Target, L-rhamnose mutarotase from Pseudomonadota: MPRRYYALDLRDDDAAIAEYERLHQPGNVWPEIAATIHASGIEEMEIFRTGNRLVMVVQVPDDYDVPIKRQVDDPMTHAWEALMDRYQQRLPWAETGQKWVPMARIFSLAETLSAGLSGKKT

Starting binder, a nanobody: QVQLVEYGGGSVQAGGYLRLSCVASGSLSDFDYTGWYRQAPGKERELVASISRRGSTWYADSVKGRFTISRDNAKNTVYLQMNSLKPEDTAVYYCAAVEYFPFGWDYWGQGTQVTVSS

Predicted complex (target, then binder):
Amino acid sequence: MPRRYYALDLRDDDAAIAEYERLHQPGNVWPEIAATIHASGIEEMEIFRTGNRLVMVVQVPDDYDVPIKRQVDDPMTHAWEALMDRYQQRLPWAETGQKWVPMARIFSLAETLSAGLSGKKT
Amino acid sequence: QVQLVEYGGGSVQAGGYLRLSCVASGSLSDFDYTGWYRQAPGKERELVASISRRGSTWYADSVKGRFTISRDNAKNTVYLQMNSLKPEDTAVYYCAAVEYFPFGWDYWGQGTQVTVSS
């Protein structure tokens, strides 16, 4: 099952970072949010932080297409997004309107080993 | 690229009413949510009402029972009926639309001023 990686920042403010992390703890995230994410076809989602930089790792089916119309119908998800906006900061290279920016894979050991090392002459 | 344009702002006395409209340049069926935010001077922007793709609604506690959001997909328009207006409702009101939850693409109008006199 493929993984997709996204980046976003938090405001560089210790209180904002702490509150964002608190809101994402298992007892604090709104149940409607977790349910809606799972119902949208996302199989797993994790968010990692270093400083004010976030990396979100998402596990989805091979045919998952986020731009295609989804059956997202719980309006609590919009209220959650509005709450998150208080703490989030767009990346400088994000397109207008874009929050989570997709990350390109620039290295894969498995692909490197498959493509090259069998042909090396010593 | 989607454009949103707000109409219907203005000045009213406390207890009055206004109806805002937001016209989209594209199909509203492309958005997971469309909603209204407001921002008073010196305050953070806050979501006041939202309507989902399938028509489910949400309201902030401060406007529940007074504001009603609705949508006309044939006209690509979202409305905010604001009744029993109070001076604390004075703000710039913005229409916004969100695609691709949970990844978050949003589009915003330019805003329309609502002023409520006591």

Residues are numbered sequentially along each chain, not by an antibody scheme. The nanobody's CDR1, CDR2 and framework meet the target from D73 to A82, where a loop runs into a helix. CDR3 reaches a hydrophobic patch around target I42, M56 and V58, and follows the target loop from E95 to W100.

Every structure and outcome here is a computer prediction, untested by experiment. Each variant is built on the current lead, at first the starting binder, and compared with it.

## Variant 1: S52E

Q: Binder S52, in CDR2, hydrogen bonds to target D73 and rests against it. What is the predicted effect of S52E on binding?

A: Negative, and strongly so. No reliable complex emerges. Glutamate probably crowds a spot that suits serine, while bringing a negative charge up to an aspartate.

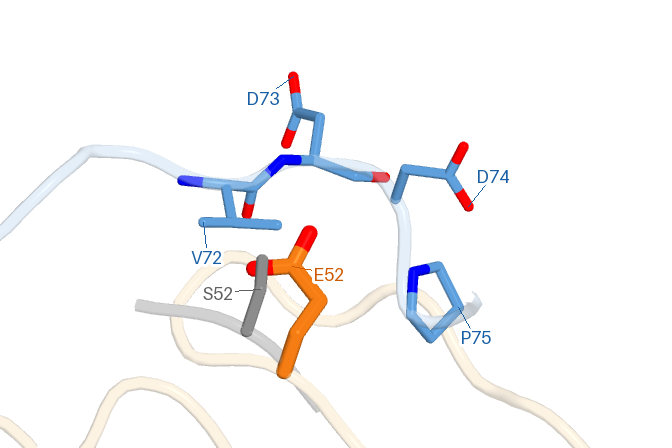
S52E near target V72 to P75, with the old side chain in gray, the new one in orange and target residues in blue. These views use one predicted model apiece and draw its polar contacts as dashes; only those that persist from model to model count as bonds in the text.

## Variant 2: S50H

Q: Binder S50, also in CDR2, touches target H78 and hydrogen bonds to it. Is the S50H variant predicted to bind less or more avidly than the current lead?

A: Much less avidly, with no convincing placement on the target. Histidine can form hydrogen bonds too, but its ring likely needs space that H78 occupies.

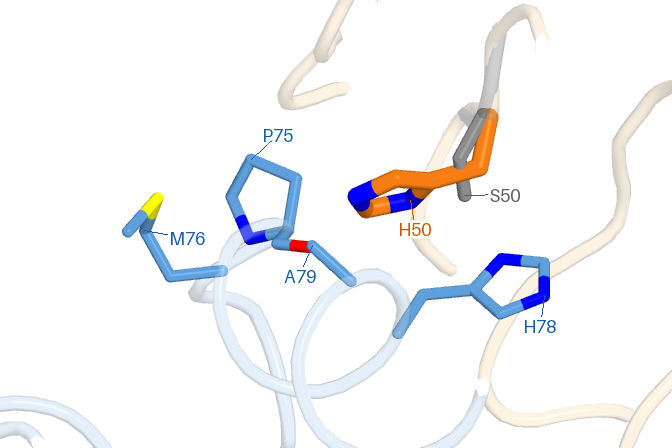
S50H overlaid on the earlier pose, near target P75, M76, H78 and A79.

## Variant 3: S50W

Q: The same serine, partner of target H78, now becomes tryptophan. Is predicted binding lost with S50W?

A: Yes, it declines sharply, and the binding mode is again uncertain. Both rings seem too bulky to stand in for a small hydroxyl.

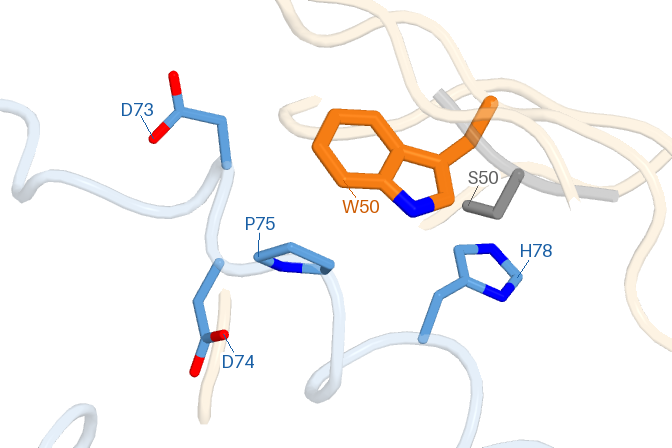
S50W near target D73, D74, P75 and H78.

## Variant 4: W105Y

Q: Binder W105, in CDR3, lies against target E95, G97 and Q98. How does W105Y alter the modelled interaction?

A: The interaction is enhanced, and this variant becomes the current lead. Tyrosine still covers target G97 and Q98 and adds hydrogen bonds to E95 and Q98. A ring tipped with a hydroxyl appears well matched to this polar loop.

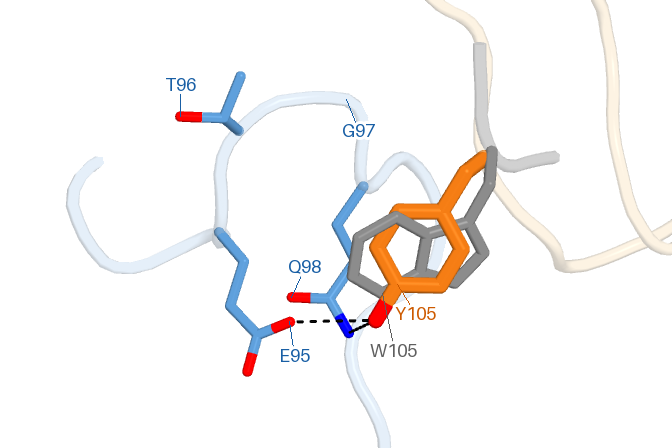
W105Y beside target E95, T96, G97 and Q98.

## Variant 5: F101R

Q: Binder F101, in CDR3, nestles against target T36, I37, T77 and E81. Would you expect F101R to give the target a stronger partner?

A: No, a weaker one is predicted. Arginine only grazes target P67 and I68, forming no salt bridge with E81. Binder Y100 takes over contact with target T77 and E81, while binder Y33 loses its hydrogen bond to T77. Losing the ring's nonpolar packing probably unsettles the loop.

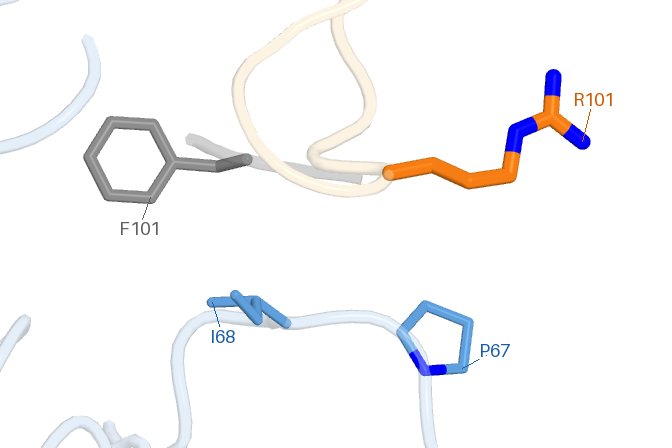
F101R near target P67 and I68, with the old binder overlaid on the new pose.

## Variant 6: S52K and Y105S

Q: Binder S52 hydrogen bonds to target D73, and binder Y105 to target E95 and Q98. What is the predicted effect of S52K with Y105S?

A: Strongly negative, leaving no dependable pose. Lysine complements D73 in charge but may, like glutamate, be too long, and serine gives up the tyrosine's reach and ring. Either substitution could be responsible.

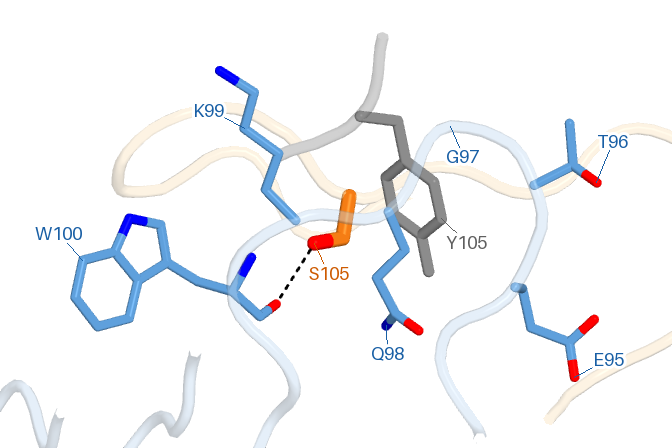
Y105S beside the target loop from E95 to W100.

## Variant 7: Y33K and P102E

Q: Binder Y33, in CDR1, covers target V72, D74, P75, T77 and H78, hydrogen bonding to T77 and the D74 backbone. Binder P102, in CDR3, touches target I37, I42 and M45. With Y33K and P102E, is predicted binding less or more avid?

A: Far less avid, and the complex cannot be modelled with confidence. One substitution removes a broad ring and the other puts a charge by hydrophobic residues. Both are plausible causes.

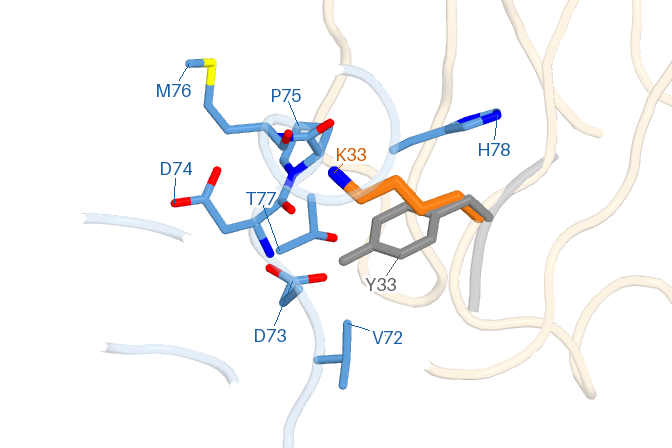
Y33K overlaid on the earlier pose, near target V72 to H78.

## Variant 8: G104K and Y107F

Q: In CDR3, binder G104 makes a backbone hydrogen bond with target K99, and binder Y107 brushes target T96. Is predicted binding lost with G104K and Y107F?

A: No, it is preserved, and the current lead stays. K104 keeps the backbone bond, touches target K99 and W100 and forms a salt bridge with E81, while F107 remains peripheral. Binder F101 loses contact with target I37 and T77, which may offset the gains.

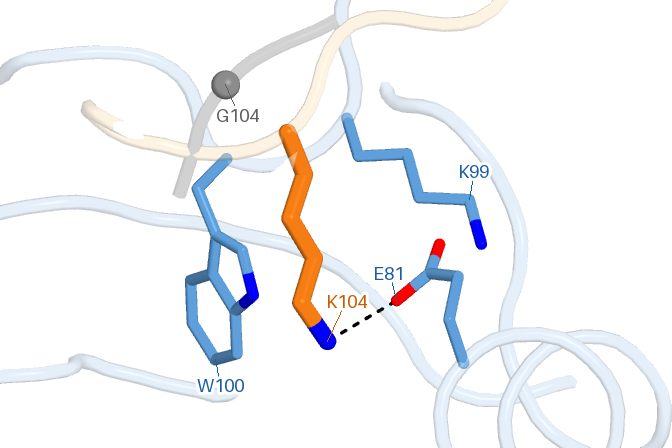
G104K near target E81, K99 and W100.

## Variant 9: P102A

Q: Binder P102 sits against the hydrophobic target residues I37, I42 and M45. How does P102A alone alter the modelled interaction?

A: It leaves the strength essentially unaltered, so proline stays. Alanine makes no lasting contact. Binder Y100 gains target T77 and E81, while binder Y33 and S52 lose some contacts. Proline's packing appears dispensable, perhaps because its neighbours adjust.

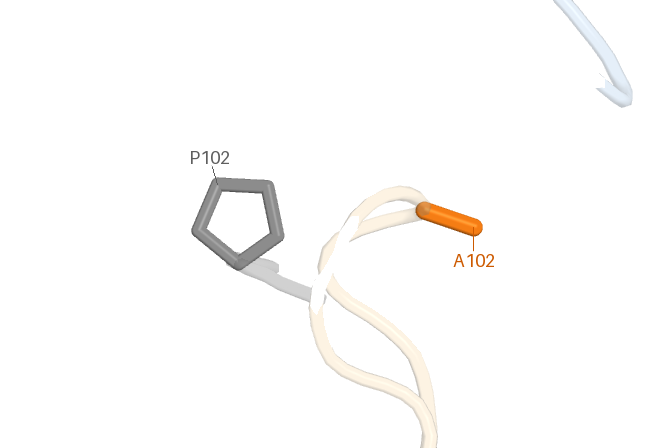
P102A, with the old binder overlaid on the new pose and no target residue close enough to draw.

## Variant 10: P102I

Q: Starting again from proline against target I37, I42 and M45, does P102I give the target a stronger partner in the prediction?

A: No, an equivalent one, which is not kept. Isoleucine reaches target I37, M45 and M56, but binder G104 loses its backbone bond to target K99. Nonpolar side chains of different sizes seem interchangeable here.

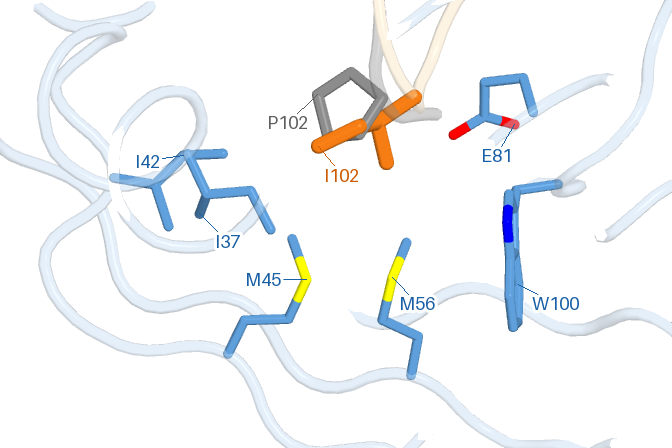
I102 of variant P102I among target I37, I42, M45 and M56.

## Variant 11: Y33F and F103W

Q: Binder Y33 lies across target V72 to H78, with hydrogen bonds to D74 and T77. Binder F103, in CDR3, contacts target Y6, I42, M56 and V58. What is the predicted effect of Y33F with F103W?

A: Positive, and both join the current lead. F33 gives up the hydrogen bonds but keeps the packing and adds target D73. W103 retains the hydrophobic contacts, touches target W100 and hydrogen bonds with it backbone to backbone. The larger ring may fill the patch better, though the credit cannot be divided between the two substitutions.

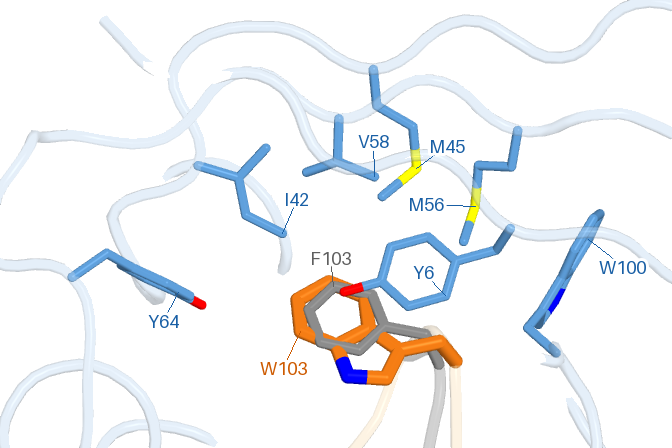
F103W among target Y6, I42, M45, M56, V58 and W100.

## Variant 12: Y100S and D106G

Q: In the current lead's CDR3, Y100 has no persistent target contact. Binder D106 lies near the like-charged target D85, forms a salt bridge with R90 and makes a backbone bond with G97. Is a variant with Y100S and D106G predicted to bind less or more avidly?

A: Much less avidly, with no trustworthy pose. Glycine removes the salt bridge and may loosen the backbone, but Y100 could also help shape CDR3, so the cause stays open.

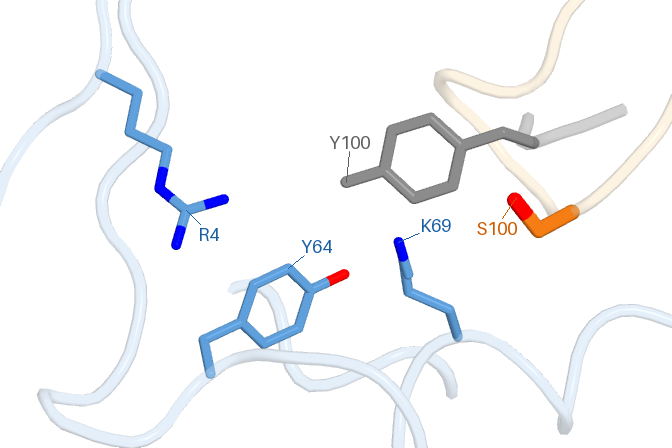
Y100S overlaid on the earlier pose, near target R4, Y64 and K69.

## Variant 13: F33V

Q: Binder F33 spans target V72 through P75, plus T77 and H78. Is predicted binding lost with F33V?

A: Yes, it declines steeply. Valine reaches only P75, T77 and H78, and binder S50 trades its hydrogen bond to target H78 for one to the P75 backbone. Since tyrosine and phenylalanine both serve here, the position seems to need a ring's breadth, beyond simple hydrophobicity.

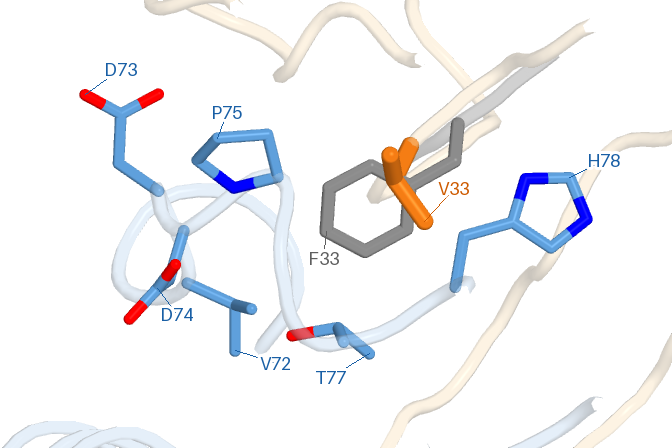
F33V beside target V72 to P75, T77 and H78.

## Variant 14: P102A

Q: With F33 and W103 in place, binder P102 touches target I42 and M45. How does P102A alter the modelled interaction in this setting?

A: Its strength is again about the same, and proline is retained. Alanine has no steady contact, but binder W103 picks up target M45 and binder Y100 picks up target V72, possibly compensating.

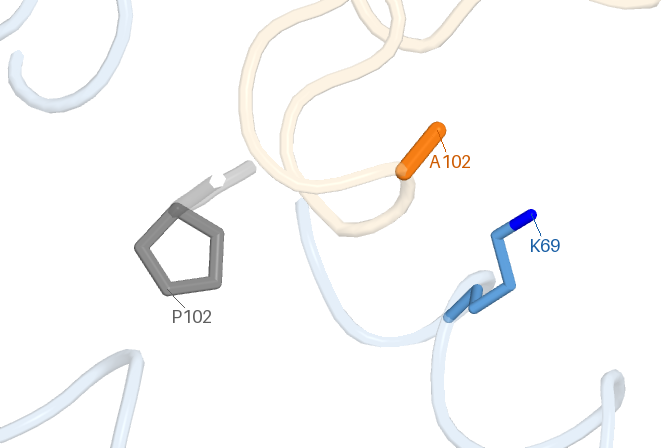
P102A near target K69, with the old binder overlaid on the new pose.

## Variant 15: D32M

Q: Binder D32, in CDR1, only skims target V72. Would you expect D32M to give the target a stronger partner?

A: No, the prediction is a weaker one. Methionine does settle against V72, but binder W103 and G104 lose their backbone bonds to target W100 and K99. The local gain may come at the cost of CDR3's alignment.

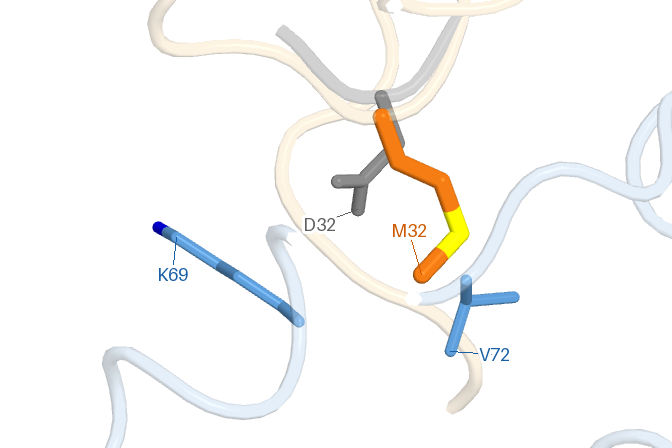
D32M near target K69 and V72.

## Variant 16: V98Y

Q: Binder V98, in CDR3, rests on target H78. What is the predicted effect of V98Y?

A: Positive, making this the current lead. Tyrosine keeps H78 and extends to target E81, touching it and hydrogen bonding to it. Binder Y100 also gains target V72, and binder W103 gains target M45. The longer side chain likely helps by spanning two residues on one helix face.

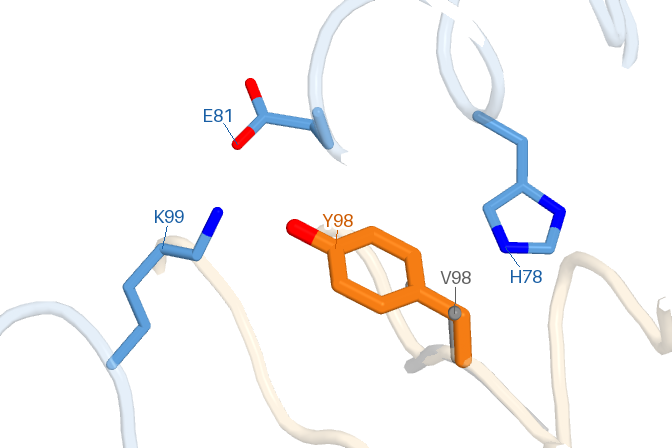
V98Y near target H78, E81 and K99.

## Variant 17: S50D and G104A

Q: Binder S50 hydrogen bonds to target H78, and binder G104 to the backbone of target K99. With S50D and G104A, is predicted binding less or more avid?

A: Far less avid, and no credible pose is found. Position 104 accepted lysine earlier, while position 50 tolerated neither ring, so suspicion falls on burying aspartate in a tight spot. The pair does not prove it.

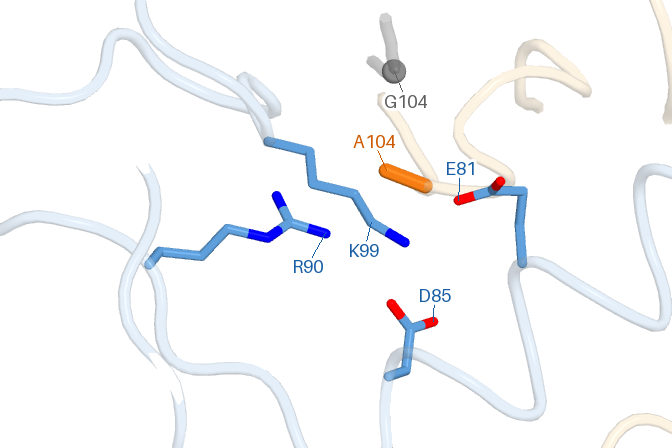
G104A overlaid on the earlier pose, near target E81, D85, R90 and K99.

## What the target wants

The best design is variant 16, carrying Y33F, V98Y, F103W and W105Y. It has a confidently modelled interface and is predicted to bind far better than the starting binder.

Its sequence: QVQLVEYGGGSVQAGGYLRLSCVASGSLSDFDFTGWYRQAPGKERELVASISRRGSTWYADSVKGRFTISRDNAKNTVYLQMNSLKPEDTAVYYCAAYEYFPWGYDYWGQGTQVTVSS

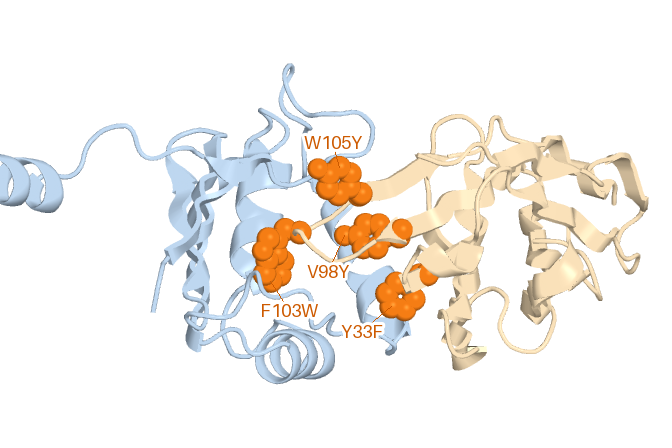
The final complex, with the target in pale blue, the binder in pale orange and side chains that differ from the start as orange spheres.

The predictions favor aromatic rings at four binder positions: a broad ring at 33 across target V72 to H78, a large nonpolar one at 103 against target Y6, I42, M45, M56 and V58, and tyrosines at 98 and 105, which hydrogen bond to target E81 and to E95 and Q98 respectively.

They also favor keeping the small binder serines at 50 and 52, facing target H78 and D73, and phenylalanine over arginine at 101. The final model retains CDR3's backbone bonds to target G97, K99 and W100, and the salt bridge from binder D106 to target R90. Binder position 102 accepts proline, alanine or isoleucine.

They argue against bulk or charge in place of those serines, against shrinking the ring at 33, and against gaining a peripheral contact, as with methionine at 32, at the expense of CDR3's backbone pairing.